The target was Bm9328, a protein from the Onchocercidae, with this sequence (possibly a single domain): MSEKNELCEKYRKFAVERLQSDYEEMIKAVNCIVDEVKEYETLLLFINKIKVLDSEEPLKTQTNIGKDIFCEAVIDKWDHVIVKLFDDIYAELTLERAEIFITKKIELLSERAAFYERETHAVRARIHLILSSVKQLESL

The starting design was an 81-residue minibinder: GVEIRIEPDPDGDVVIVTIARRHPAFILPLRLIMSPEVLDEFRERYGDAADDDDDEESLIELFAAIGDDIMAEVIRSVIDR

The site combined a helical face of the target, including E39, T42, L43 and F46, with strands carrying T61 to I65, C71 to I75, and I82. The binder laid a loop around its residues 25–28 beside those helices, paired its third strand with target E72 and V74, and set its first helix against target I69. Its second helix ran from target I65 and T63 across to F46.

All structures and outcomes here were computed, and no binding was measured. Every mutation was in the binder, and each variant was compared with the working design, the best one up to that point.

## Variant 1: P24→R

P24→R ranked better and became the working design. The loop proline had only grazed target E39, whereas arginine packed against it and formed a salt bridge, while its backbone hydrogen-bonded to target Y90. A long, positive side chain suits an acidic neighbour, and removing the proline ring may also have let the backbone settle differently.

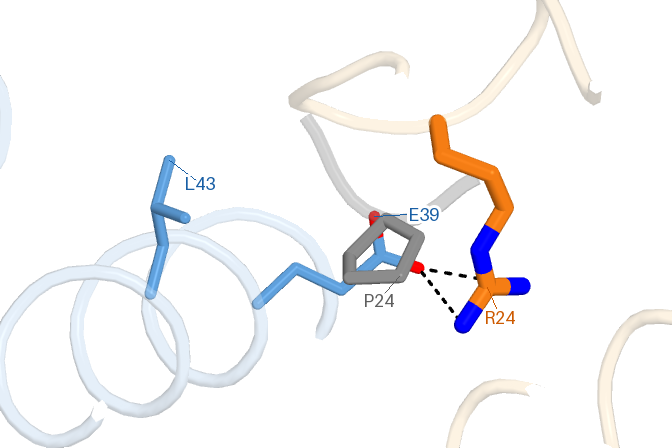
P24→R beside target E39 and L43, with the old side chain in gray, the new one in orange and target residues in blue. Only one of the repeated predictions is pictured each time, with dashes for its possible hydrogen bonds; the text goes by what most predictions agree on, which may be fewer bonds.

## Variant 2: V74→D

Predicted affinity decreased with V74→D, and it was dropped. This valine, on the second helix, had packed on target T63 and A73. Aspartate hydrogen-bonded to T63 and touched T61 but lost A73. The new bond probably could not repay the cost of stripping water from a carboxylate and giving up nonpolar packing.

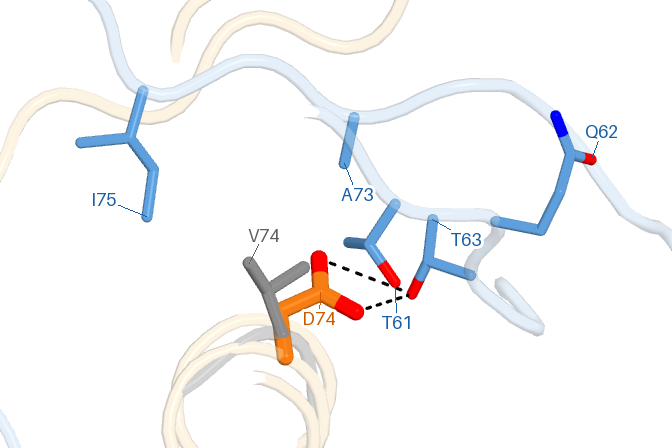
V74→D with target T61, T63, A73 and I75.

## Variant 3: L30→V

L30→V left the ranking about where it was and was not kept. In the third strand, leucine had rested on target A73, and the shorter valine rested on target I75 instead. One hydrophobic contact thus replaced another, apparently an even trade.

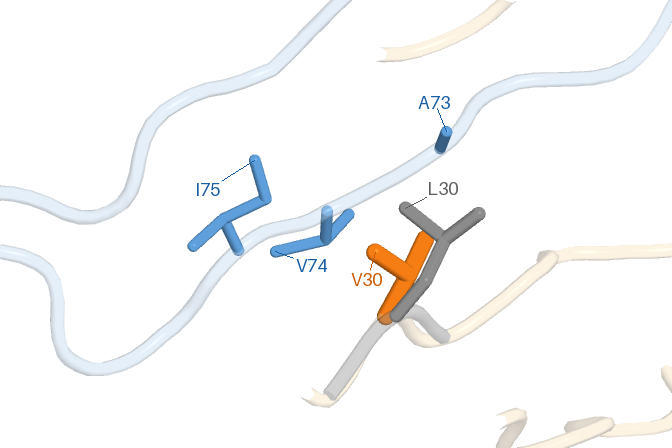
L30→V near target A73, V74 and I75.

## Variant 4: E41→A

E41→A was predicted to be tolerated, without a gain, so the working design stood. The glutamate on the first helix had leaned on target I69, which alanine scarcely reached. That contact seemed to contribute little, as one might expect of a charged residue beside an isoleucine.

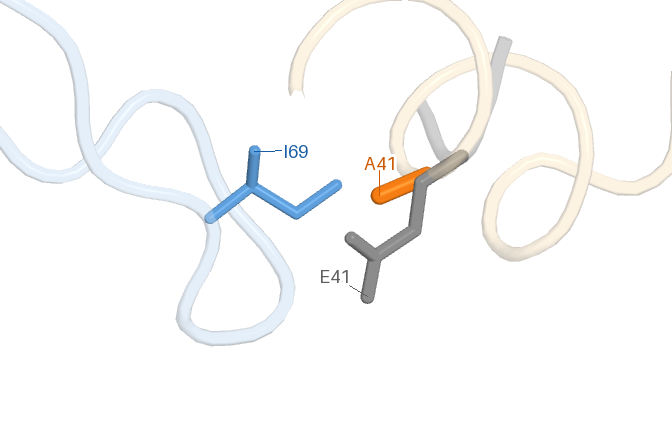
E41→A next to target I69.

## Variant 5: L28→P/R31→E/F42→L/E73→K

L28→P/R31→E/F42→L/E73→K ranked about level and was set aside. In the loop, proline gave up leucine's contact with target F46, kept I75, and picked up K77, W78 and H80. Binder E31 lost the salt bridge to target D76 but preserved the backbone pairing with target V74. Binder L42 still covered target I65 and I69, and binder K73 hydrogen-bonded to the backbone of target N64. Gains and losses may have cancelled, though the salt bridge did not look indispensable.

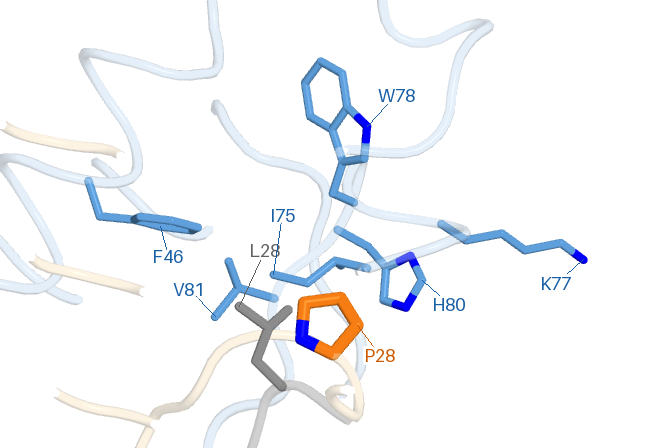
L28→P among target F46, I75, K77, W78 and H80.

## Variant 6: I27→F/L28→A/P29→Y/I66→K

I27→F/L28→A/P29→Y/I66→K was predicted to diminish binding severely and was discarded. Binder I27 had paired with the backbone of target I82 and packed on I82 and Y90, while binder L28 had covered target F46 and I75. Now the binder took a different pose, with none of its residues 27–29 in lasting contact. Its K66, replacing an isoleucine at the edge of target I65, met target F86 and formed a salt bridge with D87. Loss of the loop anchor is a plausible cause, but no mutation was isolated.

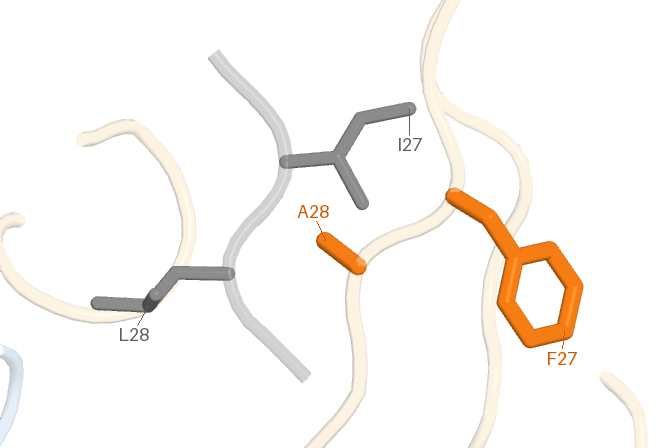
I27→F and L28→A, with the old binder laid onto the new pose and no target residue near enough to draw.

## Variant 7: F26→L/E41→D/I70→F/I75→L

Predicted affinity was far lower for F26→L/E41→D/I70→F/I75→L, which was rejected. Binder L26 still met target L43, binder F70 still met target I65, and binder L75 added target T42 to its F46 contact. Binder D41 drew back from target I69, as alanine had done harmlessly. Binder A25 lost its hydrogen bond and packing with target E39. Reshaping several hydrophobic side chains may have spoiled the fit, but these modest contact changes did not explain so large a drop.

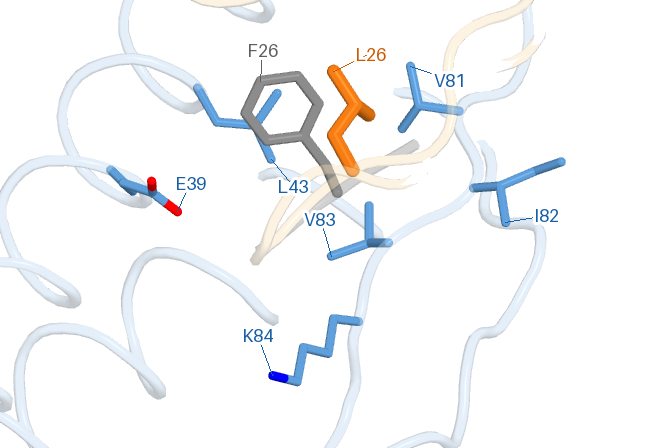
F26→L beside target E39, L43 and V81 to K84.

## Variant 8: R45→W

R45→W made no appreciable difference to predicted binding and was not adopted. On the first helix, arginine had packed on target K67 and I69 and hydrogen-bonded to the K67 backbone. Tryptophan kept the packing without that bond, suggesting that a broad ring could stand in for the long arginine chain.

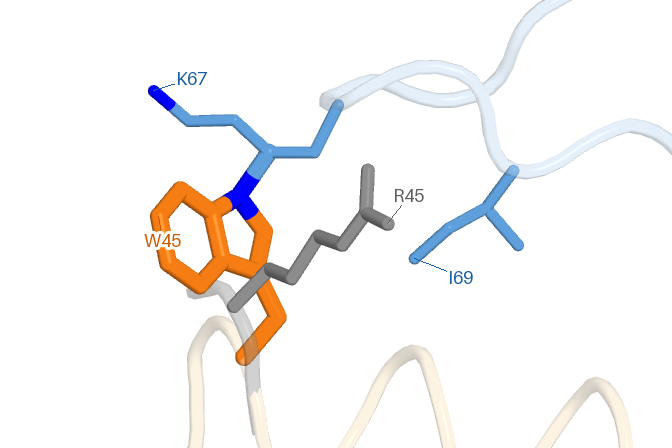
R45→W against target K67 and I69.

## Variant 9: E41→K

With E41→K, the ranking again held steady, and glutamate stayed. Lysine lay against target I69 much as glutamate had, presumably through its methylene groups. Together with the alanine result, this suggested that the position was indifferent to charge.

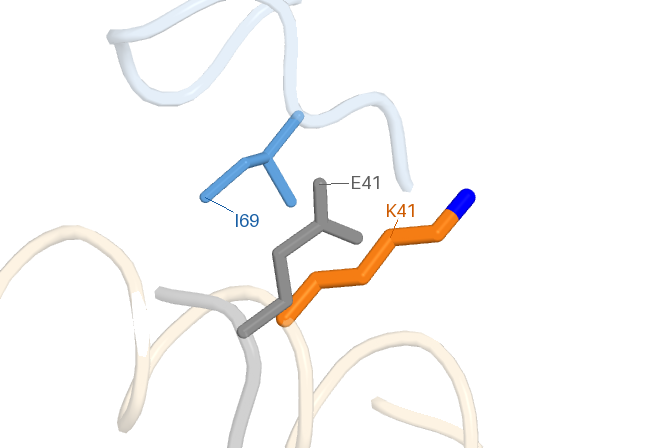
E41→K alongside target I69.

## Variant 10: F42→M

F42→M was predicted to be neutral, and the working design kept its phenylalanine. Both side chains reached from the first helix to target I65 and I69. This aliphatic patch appeared to accept a flexible hydrophobic partner as readily as an aromatic one.

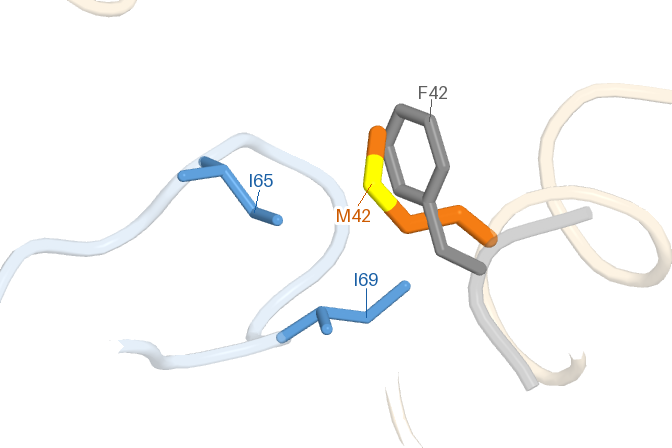
F42→M facing target I65 and I69.

## Variant 11: F26→Y

Predicted affinity was essentially unchanged by F26→Y, which went no further. The loop's aromatic ring packed on target L43 in both versions. The added hydroxyl found no hydrogen-bond partner on the target, so it seemed to be accommodated without contributing.

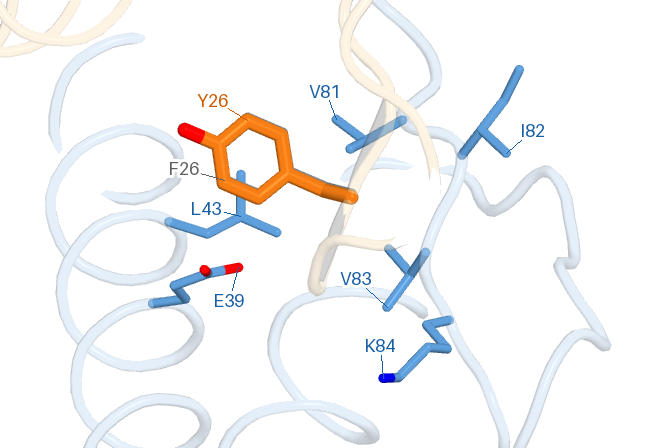
F26→Y near target E39, L43 and V81 to K84.

## Variant 12: H23→S/Y46→F/E73→D/R81→Q

H23→S/Y46→F/E73→D/R81→Q ranked alongside the working design and did not replace it. Binder S23 gained a backbone hydrogen bond to target Y90 as binder R24 lost its own, and binder F46 retained the packing on target G66 and K67. Binder D73 hydrogen-bonded to target T63 and the N64 backbone, which glutamate had only brushed. At the binder's C-terminus, Q81 kept the bond to target K49 but lost that to the K60 backbone. The polar contacts were reshuffled with no net benefit.

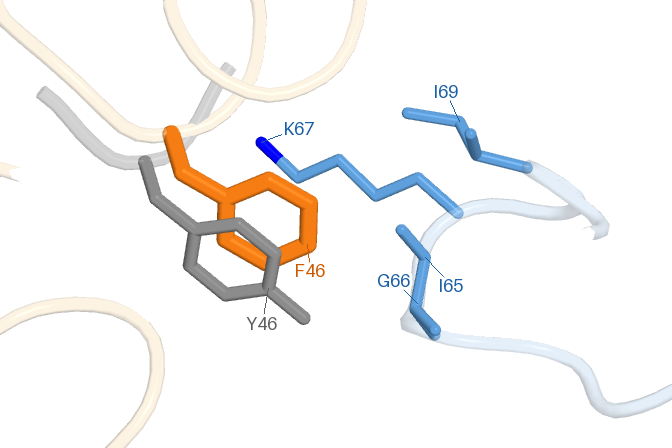
Y46→F with target I65, G66, K67 and I69.

## Variant 13: Y46→F

On its own, Y46→F was predicted to be tolerated but no better, so tyrosine remained. The ring still lay on target G66 and K67, and it reached target I69 while binder F42 lost that contact. The hydroxyl looked dispensable, with the flat ring probably doing the work over the glycine.

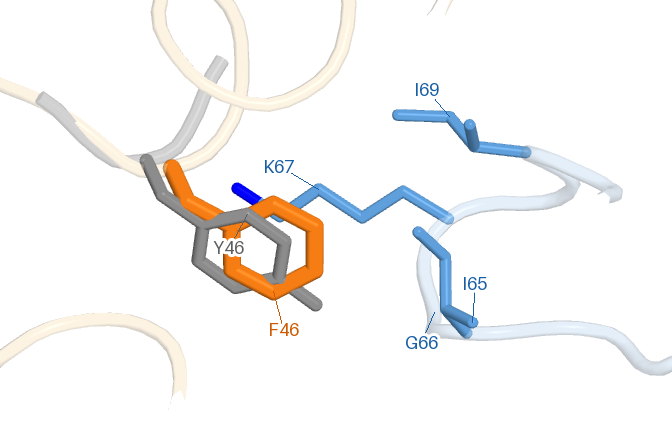
Y46→F over target G66 and K67, with I65 and I69 nearby.

## Variant 14: H23→S/L28→M/E41→Q/D51→L

H23→S/L28→M/E41→Q/D51→L neither raised nor lowered predicted affinity appreciably and was not carried forward. Binder M28 preserved leucine's contacts with target F46 and I75, consistent with their similar size and hydrophobicity, and binder Q41 still touched target I69. Binder residue 23 remained marginal near target Y90, and residue 51 stayed off the interface.

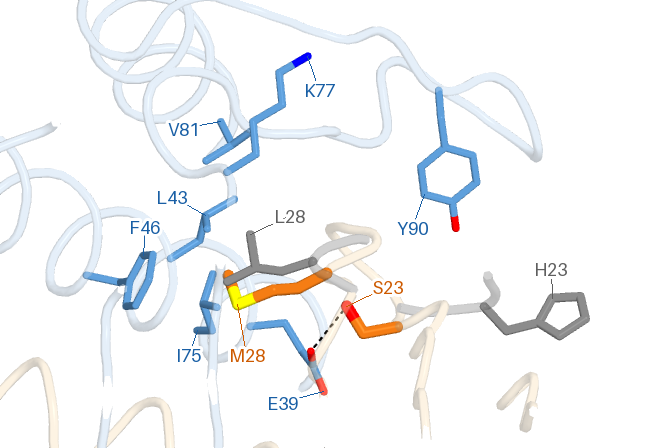
L28→M and H23→S, with target residues including F46, I75 and Y90.

## Variant 15: R24→F/L32→T/I33→A/R45→W

R24→F/L32→T/I33→A/R45→W was predicted to be highly damaging and was abandoned. Binder F24 packed on target E36 and E39 but could not reproduce the salt bridge. In the third strand, T32 hydrogen-bonded to the backbone of target E72 but lost A73, while A33 lost both the backbone pairing with E72 and the packing on target V74. Binder W45 spread onto target G66, and binder Y46 lost G66 and K67. Since R45→W alone had been neutral, the missing salt bridge and weakened strand were likelier causes, though their shares could not be separated.

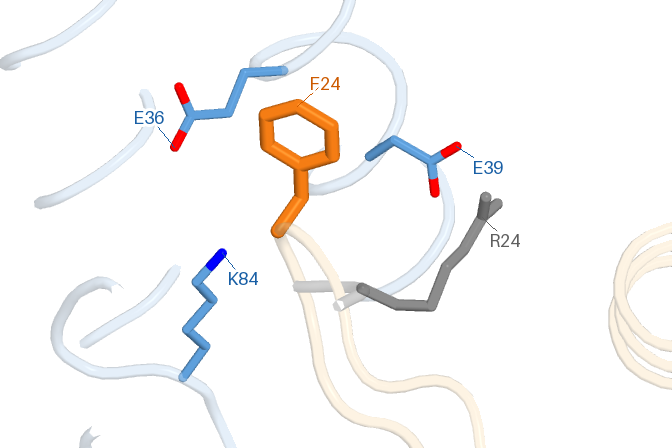
R24→F beside target E36, E39 and K84.

## Variant 16: D52→A/D69→E/E73→D/I75→M

D52→A/D69→E/E73→D/I75→M was predicted to boost binding and became the working design. On the second helix, I75 had packed only on target F46, whereas the longer, unbranched methionine also reached T42 and L43. Binder D73 again hydrogen-bonded to target T63 and the N64 backbone. Binder residues 52 and 69 made no stable target contact before or after. The methionine's wider coverage is an attractive explanation, since D73 had appeared in variant 12 without a net gain, but neither mutation was tested alone.

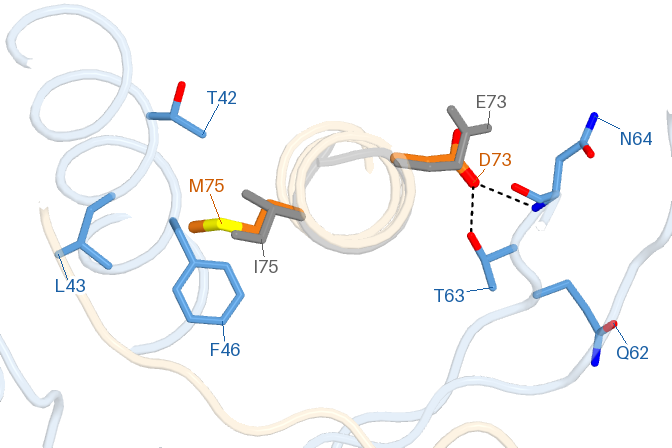
I75→M and E73→D with target T42, L43, F46, T63 and N64.

## What the target wants

The best design overall was variant 16, carrying P24→R/D52→A/D69→E/E73→D/I75→M. It ranked better than the start and had a confidently predicted interface.

Its sequence was: GVEIRIEPDPDGDVVIVTIARRHRAFILPLRLIMSPEVLDEFRERYGDAADADDDEESLIELFAAIGDEIMADVMRSVIDR

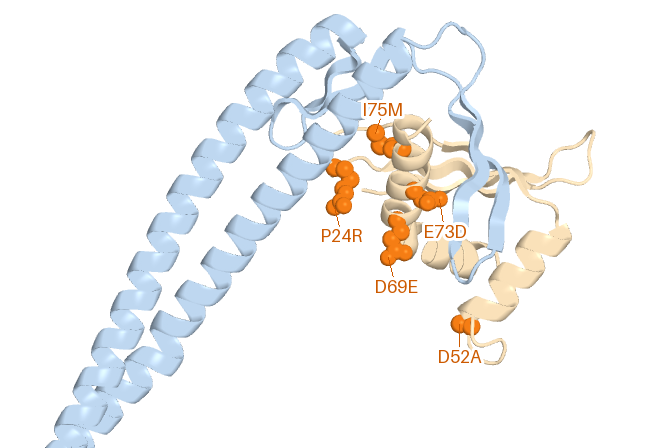
The whole final complex, with the target in pale blue, the binder in pale orange and side chains that differ from the start as orange spheres.

The predictions favored a hydrophobic interface secured by backbone pairing, with polar contacts around it. Arginine at binder position 24, facing target E39, was the only improvement traced to a single mutation. The best design also had an aromatic residue at binder position 26 for target L43, and aliphatic residues at 27 and 28 for target I82, F46 and I75. Binder L32 and I33 packed along the paired target strand, while binder M75, V78 and I79 gathered around target F46. A hydrophobic residue at binder position 42 suited target I65 and I69, as a ring at 46 suited target G66. Aspartate at binder position 73 was compatible with target T63 and N64, and positions 41 and 45 allowed considerable latitude.

The predictions argued against aspartate in place of binder V74, even with a hydrogen bond on offer. They also advised caution with combined changes that disrupt the binder's loop at 27–29, remove R24 while trimming residues 32 and 33, or reshape positions 26, 70 and 75 together.